# Tuning a minibinder against a type III secretion protein

The starting design is a 63-residue minibinder that lays two helices against a helical surface of its target, a type III secretion system protein from Rouxiella.

Target sequence: MHRKYSILLKHSEALKSQNHLKLIKLQKEYECLLKQNQLLCSQQMTVLELIKSLQICGLTDRAELFSVQRKLAVLRRQLLALAQQQQTIDEKIKQNIQMIIDAKMILNATKRKVDKYIYLQQDFLSKRALQLNQQDESEMEEIILWRK

Starting design: SRRRIIRELREEVEKLQQKLSDLLQELAQNKGNPKVQKKIFRRLGKVQERKERIQKELAEIEA

This is the structural model for those sequences.
């Protein structure tokens, strides 16, 4: 009985440590995804400002107009590519958030199991100590009666 | 092998995207220099076209 609780406690503590490390890894990944999102936002703002500066230019001839339109086409294609990358990062963030929520729930369940096995082990040891004291008291009472 | 080719093409796309990001930053830093900007736009266009060709190849291989 006592040996069984010790084995269960050791296993539960190992699972708790493994689940804690999984949570930490997911949290680090979340921070990395946020940094990537910030970089993509900054790059999109840079492209938008460049587009604005080209559209404000006074255009005087057909060759200049074609040159500006080619530059705008390049910038607009890059803006689209950045927006697609940001959508992918947003999806990864949503998935990562759900994985963090799930990992927290699993970790909390493991923490409760560890606490339960600690309590059961201590309860068993307390009852065994009480039984040994009762046995000693019964043996002493028998000895006293025998001498009278 | 097919998996090695896909990995190599994906790595090249990542390198090209980093180059596009560097060129965009360089372009923003040189707003007052038209000759430098013209060269940067030309390179930006070429790198973007190469990235798109590789992405089309990846889509065909993965289909």

On the binder's first helix, Leu20, Leu24 and Leu27 rest against target Gln78, Val47 and Leu50 respectively, while Ser21 hydrogen-bonds to target Gln43. On its second helix, Phe41 lies against target Lys71 and Leu75, and Leu44 meets target Val74. Binder Gln48 leans on target Arg77, which also forms a salt bridge with binder Glu52.

All structures and binding outcomes here are computed, not measured. Every mutation is in the binder, and each mutant is built from and compared with the best design so far, called the reference.

## 1. Positions 24, 28, 44 and 52

The mutations are leucine 24 to phenylalanine, alanine 28 to valine, leucine 44 to glutamate and glutamate 52 to alanine. The original residues contact target Val47, Val74 and Arg77, with Ala28 grazing target Thr46 and Leu50. Can this mutant out-bind the reference?

Prediction: No, it falls far short.

No reliable bound arrangement emerges. Putting a charge beside a valine and removing a salt bridge are both plausible costs, but their effects cannot be separated.

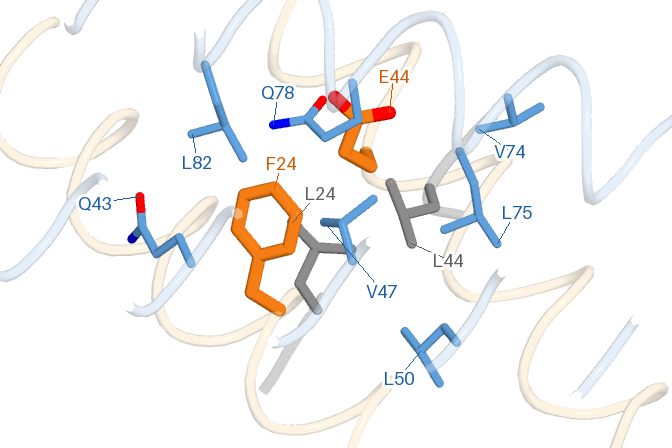
Leucine 24 to phenylalanine and leucine 44 to glutamate near target Val47 and Val74, with old side chains gray, new ones orange and target residues blue. Only one of the repeated predictions is pictured each time, with dashes for its possible hydrogen bonds; the discussion ignores those that don't recur across predictions.

## 2. Glutamine 48 to leucine

Binder Gln48 sits against target Arg77. How does a leucine here compare in predicted affinity?

Prediction: It matches the reference closely and is not kept.

Leu48 touches target Arg77 and Gln78, suggesting that a nonpolar side chain of similar size can fill the space.

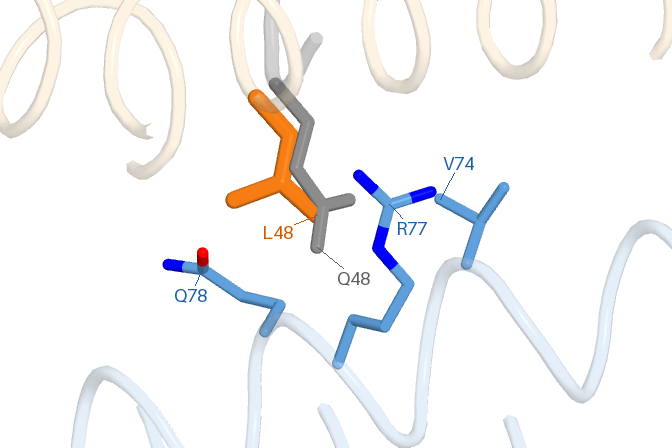
Glutamine 48 to leucine, with target Val74, Arg77 and Gln78.

## 3. Leucine 27 to methionine

Binder Leu27 makes a hydrophobic contact with target Leu50. In which direction does methionine push binding?

Prediction: Downward, so leucine stays.

The binder can no longer be placed with confidence. Methionine is also hydrophobic, so its longer, more flexible chain may be the difficulty.

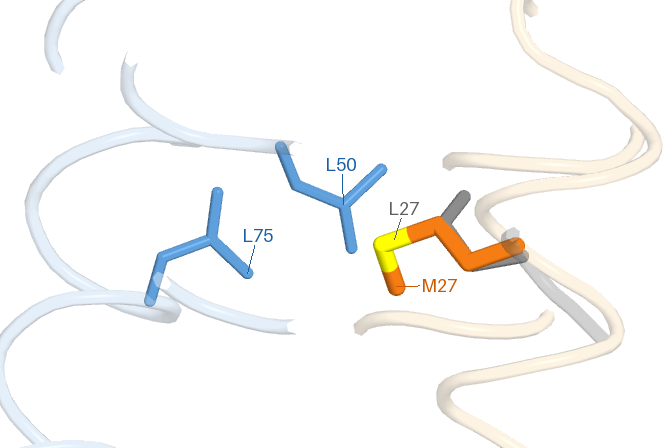
Leucine 27 to methionine, beside target Leu50 and Leu75.

## 4. Serine 21 to glycine

Binder Ser21 hydrogen-bonds to target Gln43. What is the expected effect of removing its side chain?

Prediction: Essentially no effect on binding, and the reference stands.

Gly21 only brushes target Gln43. The hydrogen bond appears dispensable, perhaps because water can satisfy the same polar groups.

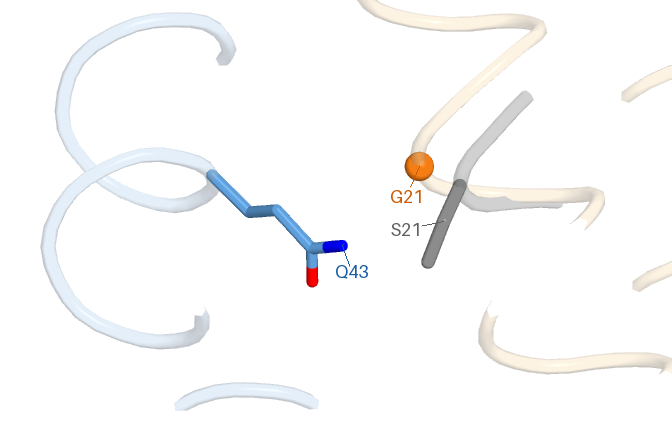
Serine 21 to glycine, next to target Gln43.

## 5. Glutamine 48 to phenylalanine

An aromatic ring replaces the binder glutamine that leans on target Arg77. Can this mutant bind more tightly than the reference?

Prediction: No, it falls short by a wide margin.

There is no dependable model of the complex. Since leucine is tolerated here, the ring's bulk and rigidity are likelier causes than lost polarity.

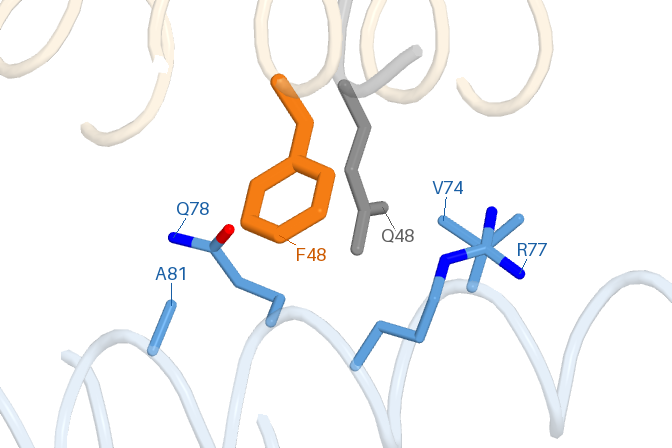
Glutamine 48 to phenylalanine, among target Val74, Arg77, Gln78 and Ala81.

## 6. Phenylalanine 41 to glutamine

Binder Phe41 lies against target Lys71 and Leu75. How does the glutamine mutant compare in modelled affinity?

Prediction: It falls far below the reference.

Its placement on the target becomes uncertain. A polar amide is probably a poor substitute for a ring that covers a leucine and the hydrocarbon stem of a lysine.

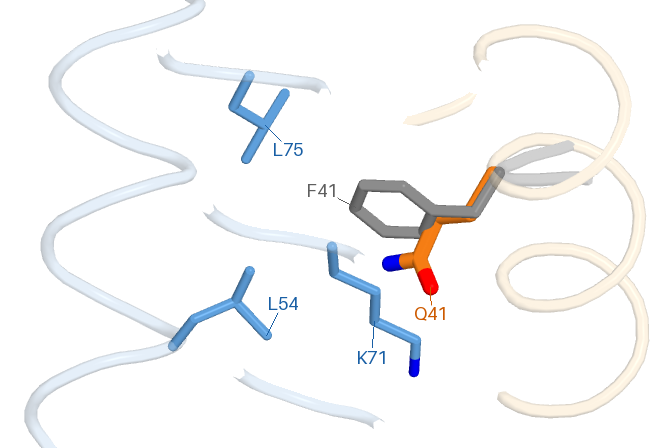
Phenylalanine 41 to glutamine, overlaid on the earlier design's pose, with target Leu54, Lys71 and Leu75.

## 7. Lysine 38 to aspartate

Lys38, on the binder's second helix, has no steady contact with the target. Which way does reversing its charge move binding?

Prediction: Upward, and this mutant becomes the reference.

Asp38 forms a salt bridge with target Lys71. The likely gain is an attraction where two positive charges could previously repel, one helical turn from binder Phe41.

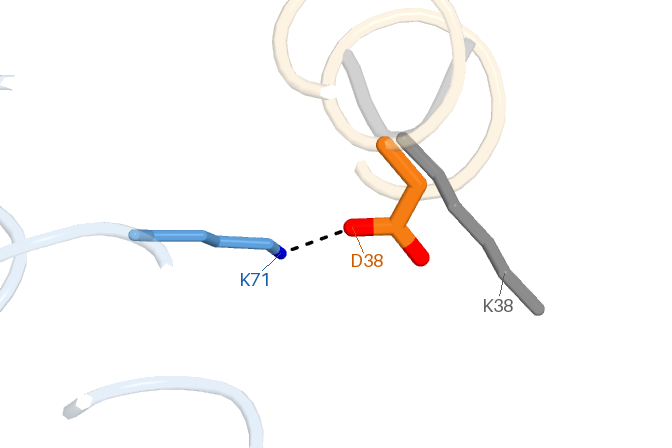
Lysine 38 to aspartate, with target Lys71.

## 8. Positions 17, 20, 24 and 41

This mutant combines glutamine 17 to asparagine, leucine 20 to arginine, leucine 24 to phenylalanine and phenylalanine 41 to methionine. In the reference, the first two skim target Gln85 and Gln78, the third meets target Val47, and the fourth covers target Lys71 and Leu75. What effect should we expect?

Prediction: Diminished binding, so the set is dropped.

The binder shifts. Asn17 still skims target Gln85, while Arg20 hydrogen-bonds to it and touches target Leu82. Phe24 reaches target Gln43, Val47, Gln78 and Leu82, and Met41 keeps the old ring's partners. Binder Leu44 leaves target Val74 and gains a backbone hydrogen bond to target Gln78. The added contacts may not make up for disturbing the original fit.

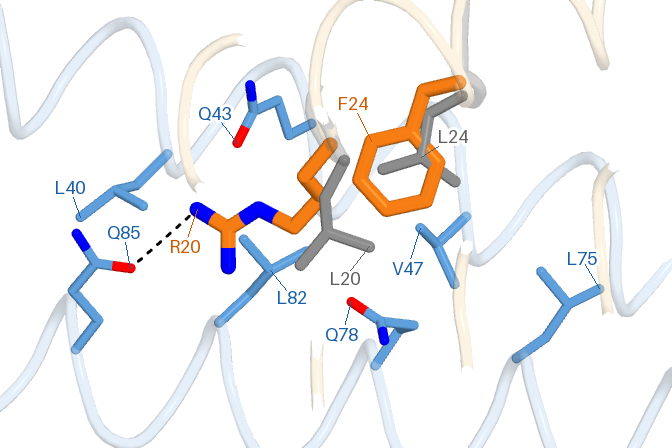
Leucine 24 to phenylalanine and leucine 20 to arginine, with target Gln43, Val47, Gln78, Leu82 and Gln85.

## 9. Positions 21, 24, 41 and 44

Here the mutations are serine 21 to asparagine, leucine 24 to tyrosine, phenylalanine 41 to aspartate and leucine 44 to tyrosine. The old side chains engage target Gln43, Val47, Lys71, Leu75 and Val74. Can the combination out-bind the reference?

Prediction: No, it lags far behind.

No convincing complex forms in the model. Making three hydrophobic contacts bulkier or charged probably disrupts packing, though no single mutation can be blamed.

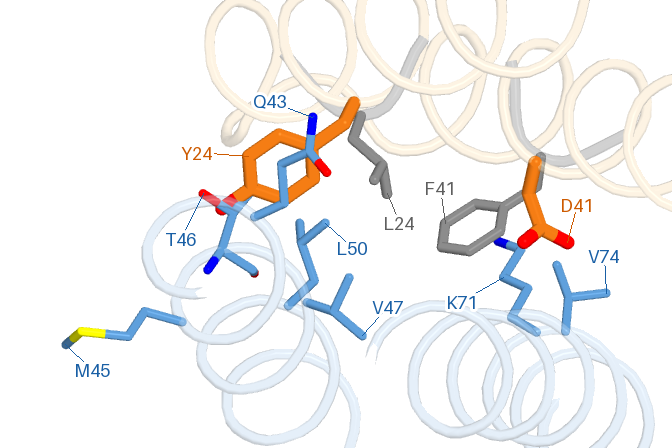
Leucine 24 to tyrosine and phenylalanine 41 to aspartate, laid onto the earlier design's pose, with target Val47, Leu50, Lys71 and Val74.

## 10. Positions 21, 41, 48 and 52

This set is serine 21 to alanine, phenylalanine 41 to leucine, glutamine 48 to arginine and glutamate 52 to alanine. In the reference, Ser21 bonds to target Gln43, Phe41 covers target Lys71 and Leu75, Gln48 rests on target Gln78, and Glu52 pairs with target Arg77. How does predicted affinity compare?

Prediction: It falls far short of the reference.

Ala21 touches target Gln43, and Leu41 meets target Lys71, Val74 and Leu75. Arg48 hydrogen-bonds to target Gln78 but sits near target Arg77, whose salt bridge is gone. Among other adjustments, binder Leu44 trades target Val74 for Gln78. Replacing attraction with repulsion at the target arginine is a plausible contributor.

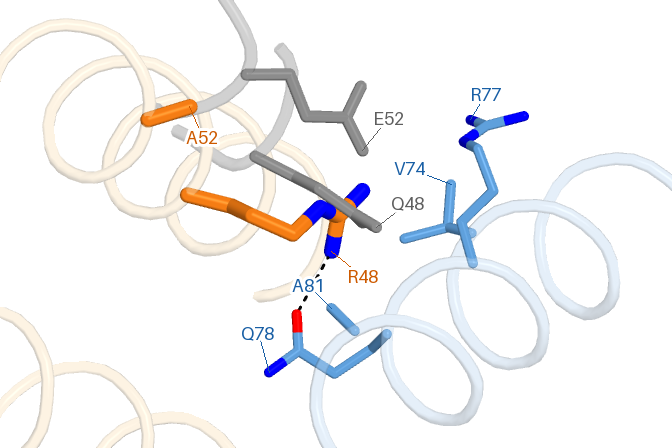
Glutamine 48 to arginine and glutamate 52 to alanine, around target Arg77 and Gln78.

## 11. Glutamate 49 to aspartate

Glu49, on the binder's second helix, makes only glancing contact with target Arg77. In which direction does a shorter acid push binding?

Prediction: Upward, making this the new reference.

Asp49 forms a salt bridge with target Arg77. Binder Gln17 also settles against target Gln85, and binder Gln48 hydrogen-bonds to the backbone of target Val74. The charge is unchanged, so better positioning probably explains the gain.

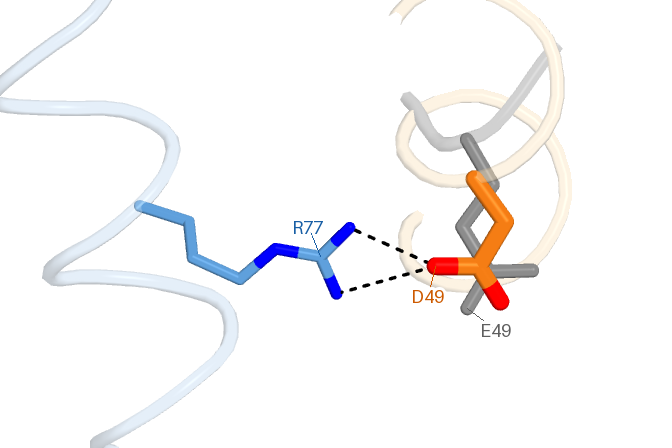
Glutamate 49 to aspartate, with target Arg77.

## 12. Leucine 20 to serine

Binder Leu20 rests against target Gln78. What is the expected effect of a small polar replacement?

Prediction: No appreciable change in binding, so leucine stays.

Ser20 hydrogen-bonds to the same glutamine, which may offset the lost packing.

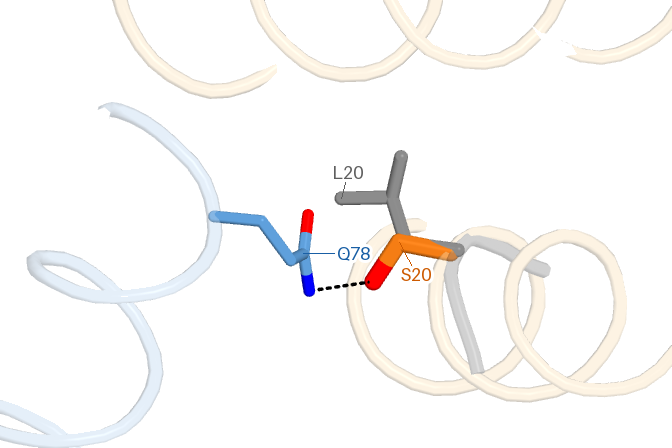
Leucine 20 to serine, beside target Gln78.

## 13. Leucine 27 to asparagine

Binder Leu27 still meets target Leu50. Can an asparagine mutant out-bind the reference?

Prediction: No, it roughly ties and is not kept.

Asn27 hardly reaches target Leu50. Binder Leu24 also loses target Val47, and binder Gln48 its hydrogen bond to target Gln78. The contacts do not explain why these losses cost so little.

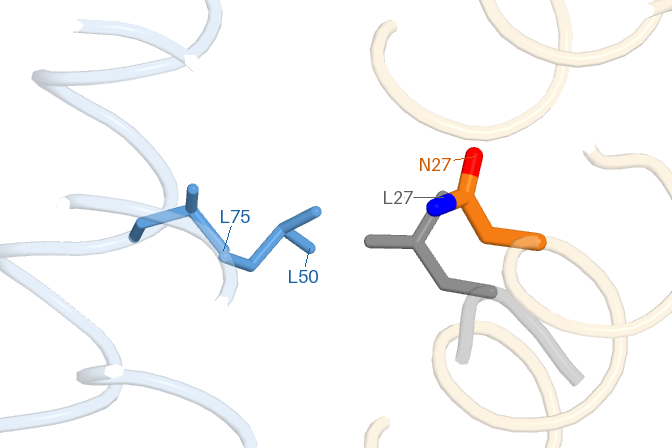
Leucine 27 to asparagine, near target Leu50 and Leu75.

## 14. Positions 15, 21, 28 and 45

The mutations are lysine 15 to glycine, serine 21 to alanine, alanine 28 to lysine and glycine 45 to alanine. Lys15 has no regular target partner, Ser21 bonds to target Gln43, Ala28 grazes target Thr46, and Gly45 grazes target Val74 and Arg77. How does this mutant compare in computed affinity?

Prediction: It outperforms the reference and replaces it.

Lys28 now lies against target Thr46 and Ala21 against target Gln43. Gly15 stays out of contact, and Ala45 keeps the same light touches. Added packing could help, as could alanine's preference for helices, but no one mutation can take the credit.

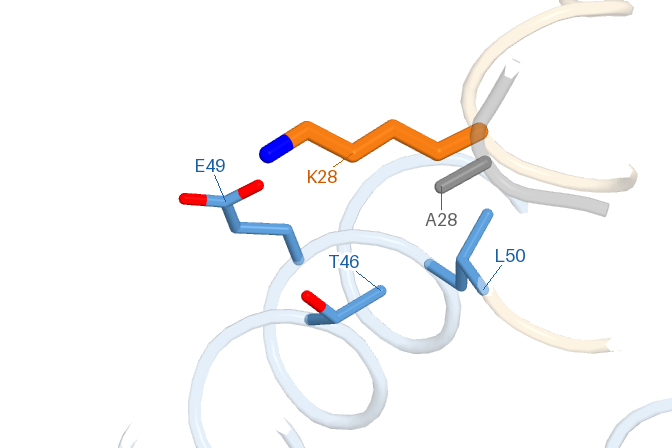
Alanine 28 to lysine, with target Thr46, Glu49 and Leu50.

## 15. Leucine 20 to phenylalanine

Binder Leu20 remains against target Gln78. Which way does an aromatic ring move binding?

Prediction: Downward, and the reference holds.

Phe20 reaches target Val74 as well as Gln78. Binder Phe41 and Leu44 lose that valine, while binder Gln48 packs against it and gives up its hydrogen bond to target Gln78. With serine tolerated here, crowding is the likely problem.

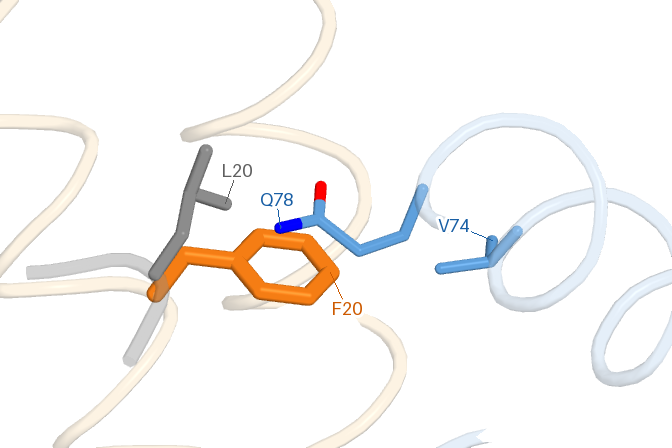
Leucine 20 to phenylalanine, with target Val74 and Gln78.

## 16. Phenylalanine 41 to aspartate

In this reference, binder Phe41 spans target Lys71, Val74 and Leu75. What should we expect from an acid in its place?

Prediction: Greatly diminished binding, so phenylalanine stays.

The model finds no trustworthy placement. Aspartate could in principle pair with the lysine but, like glutamine, it probably cannot cover the hydrophobic patch.

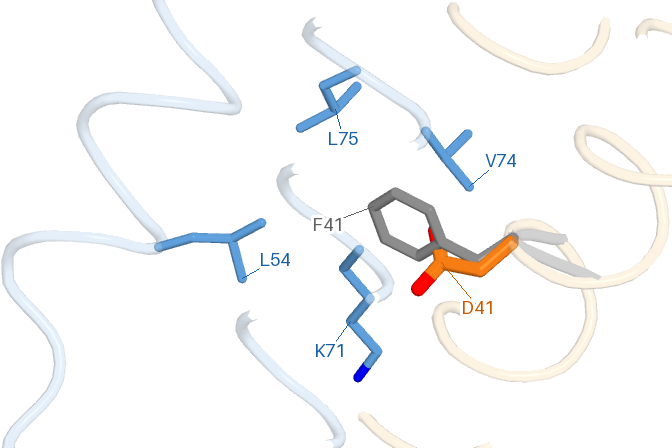
Phenylalanine 41 to aspartate, superimposed on the earlier design's pose, with target Leu54, Lys71, Val74 and Leu75.

## The final design and what the target wants

The best design is mutant 14, predicted to bind far better than the start. It carries lysine 38 to aspartate and glutamate 49 to aspartate, plus the jointly introduced Gly15, Ala21, Lys28 and Ala45, and its interface is modelled with confidence.

Final design: SRRRIIRELREEVEGLQQKLADLLQELKQNKGNPKVQDKIFRRLAKVQDRKERIQKELAEIEA

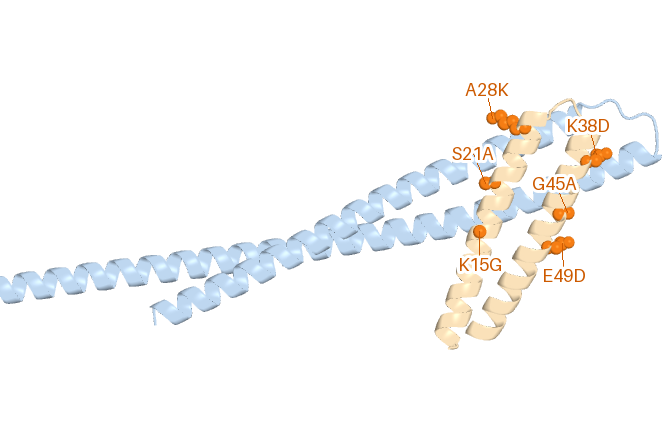
The whole final complex, with the target pale blue, the binder pale orange and side chains that differ from the start as orange spheres.

The predictions favor a hydrophobic center flanked by acids. Binder Phe41 covers target Lys71, Val74 and Leu75, and both polar replacements tested alone fare far worse. Binder Leu24 and Leu44 extend that surface onto target Val47 and Val74, though neither is mutated in isolation. On either side, binder Asp38 pairs with target Lys71, and binder Asp49 and Glu52 with target Arg77. Length appears to matter too, since aspartate beats glutamate at position 49.

Elsewhere on the binder, the predictions favor modest size more than a particular polarity: leucine or serine at 20, leucine or asparagine at 27, glutamine or leucine at 48, and a small residue at 21. Lysine at 28 has support only as part of a group. They argue against phenylalanine at 20 or 48, methionine at 27, a polar residue at 41 and, more tentatively, removing an acid or adding positive charge beside target Arg77.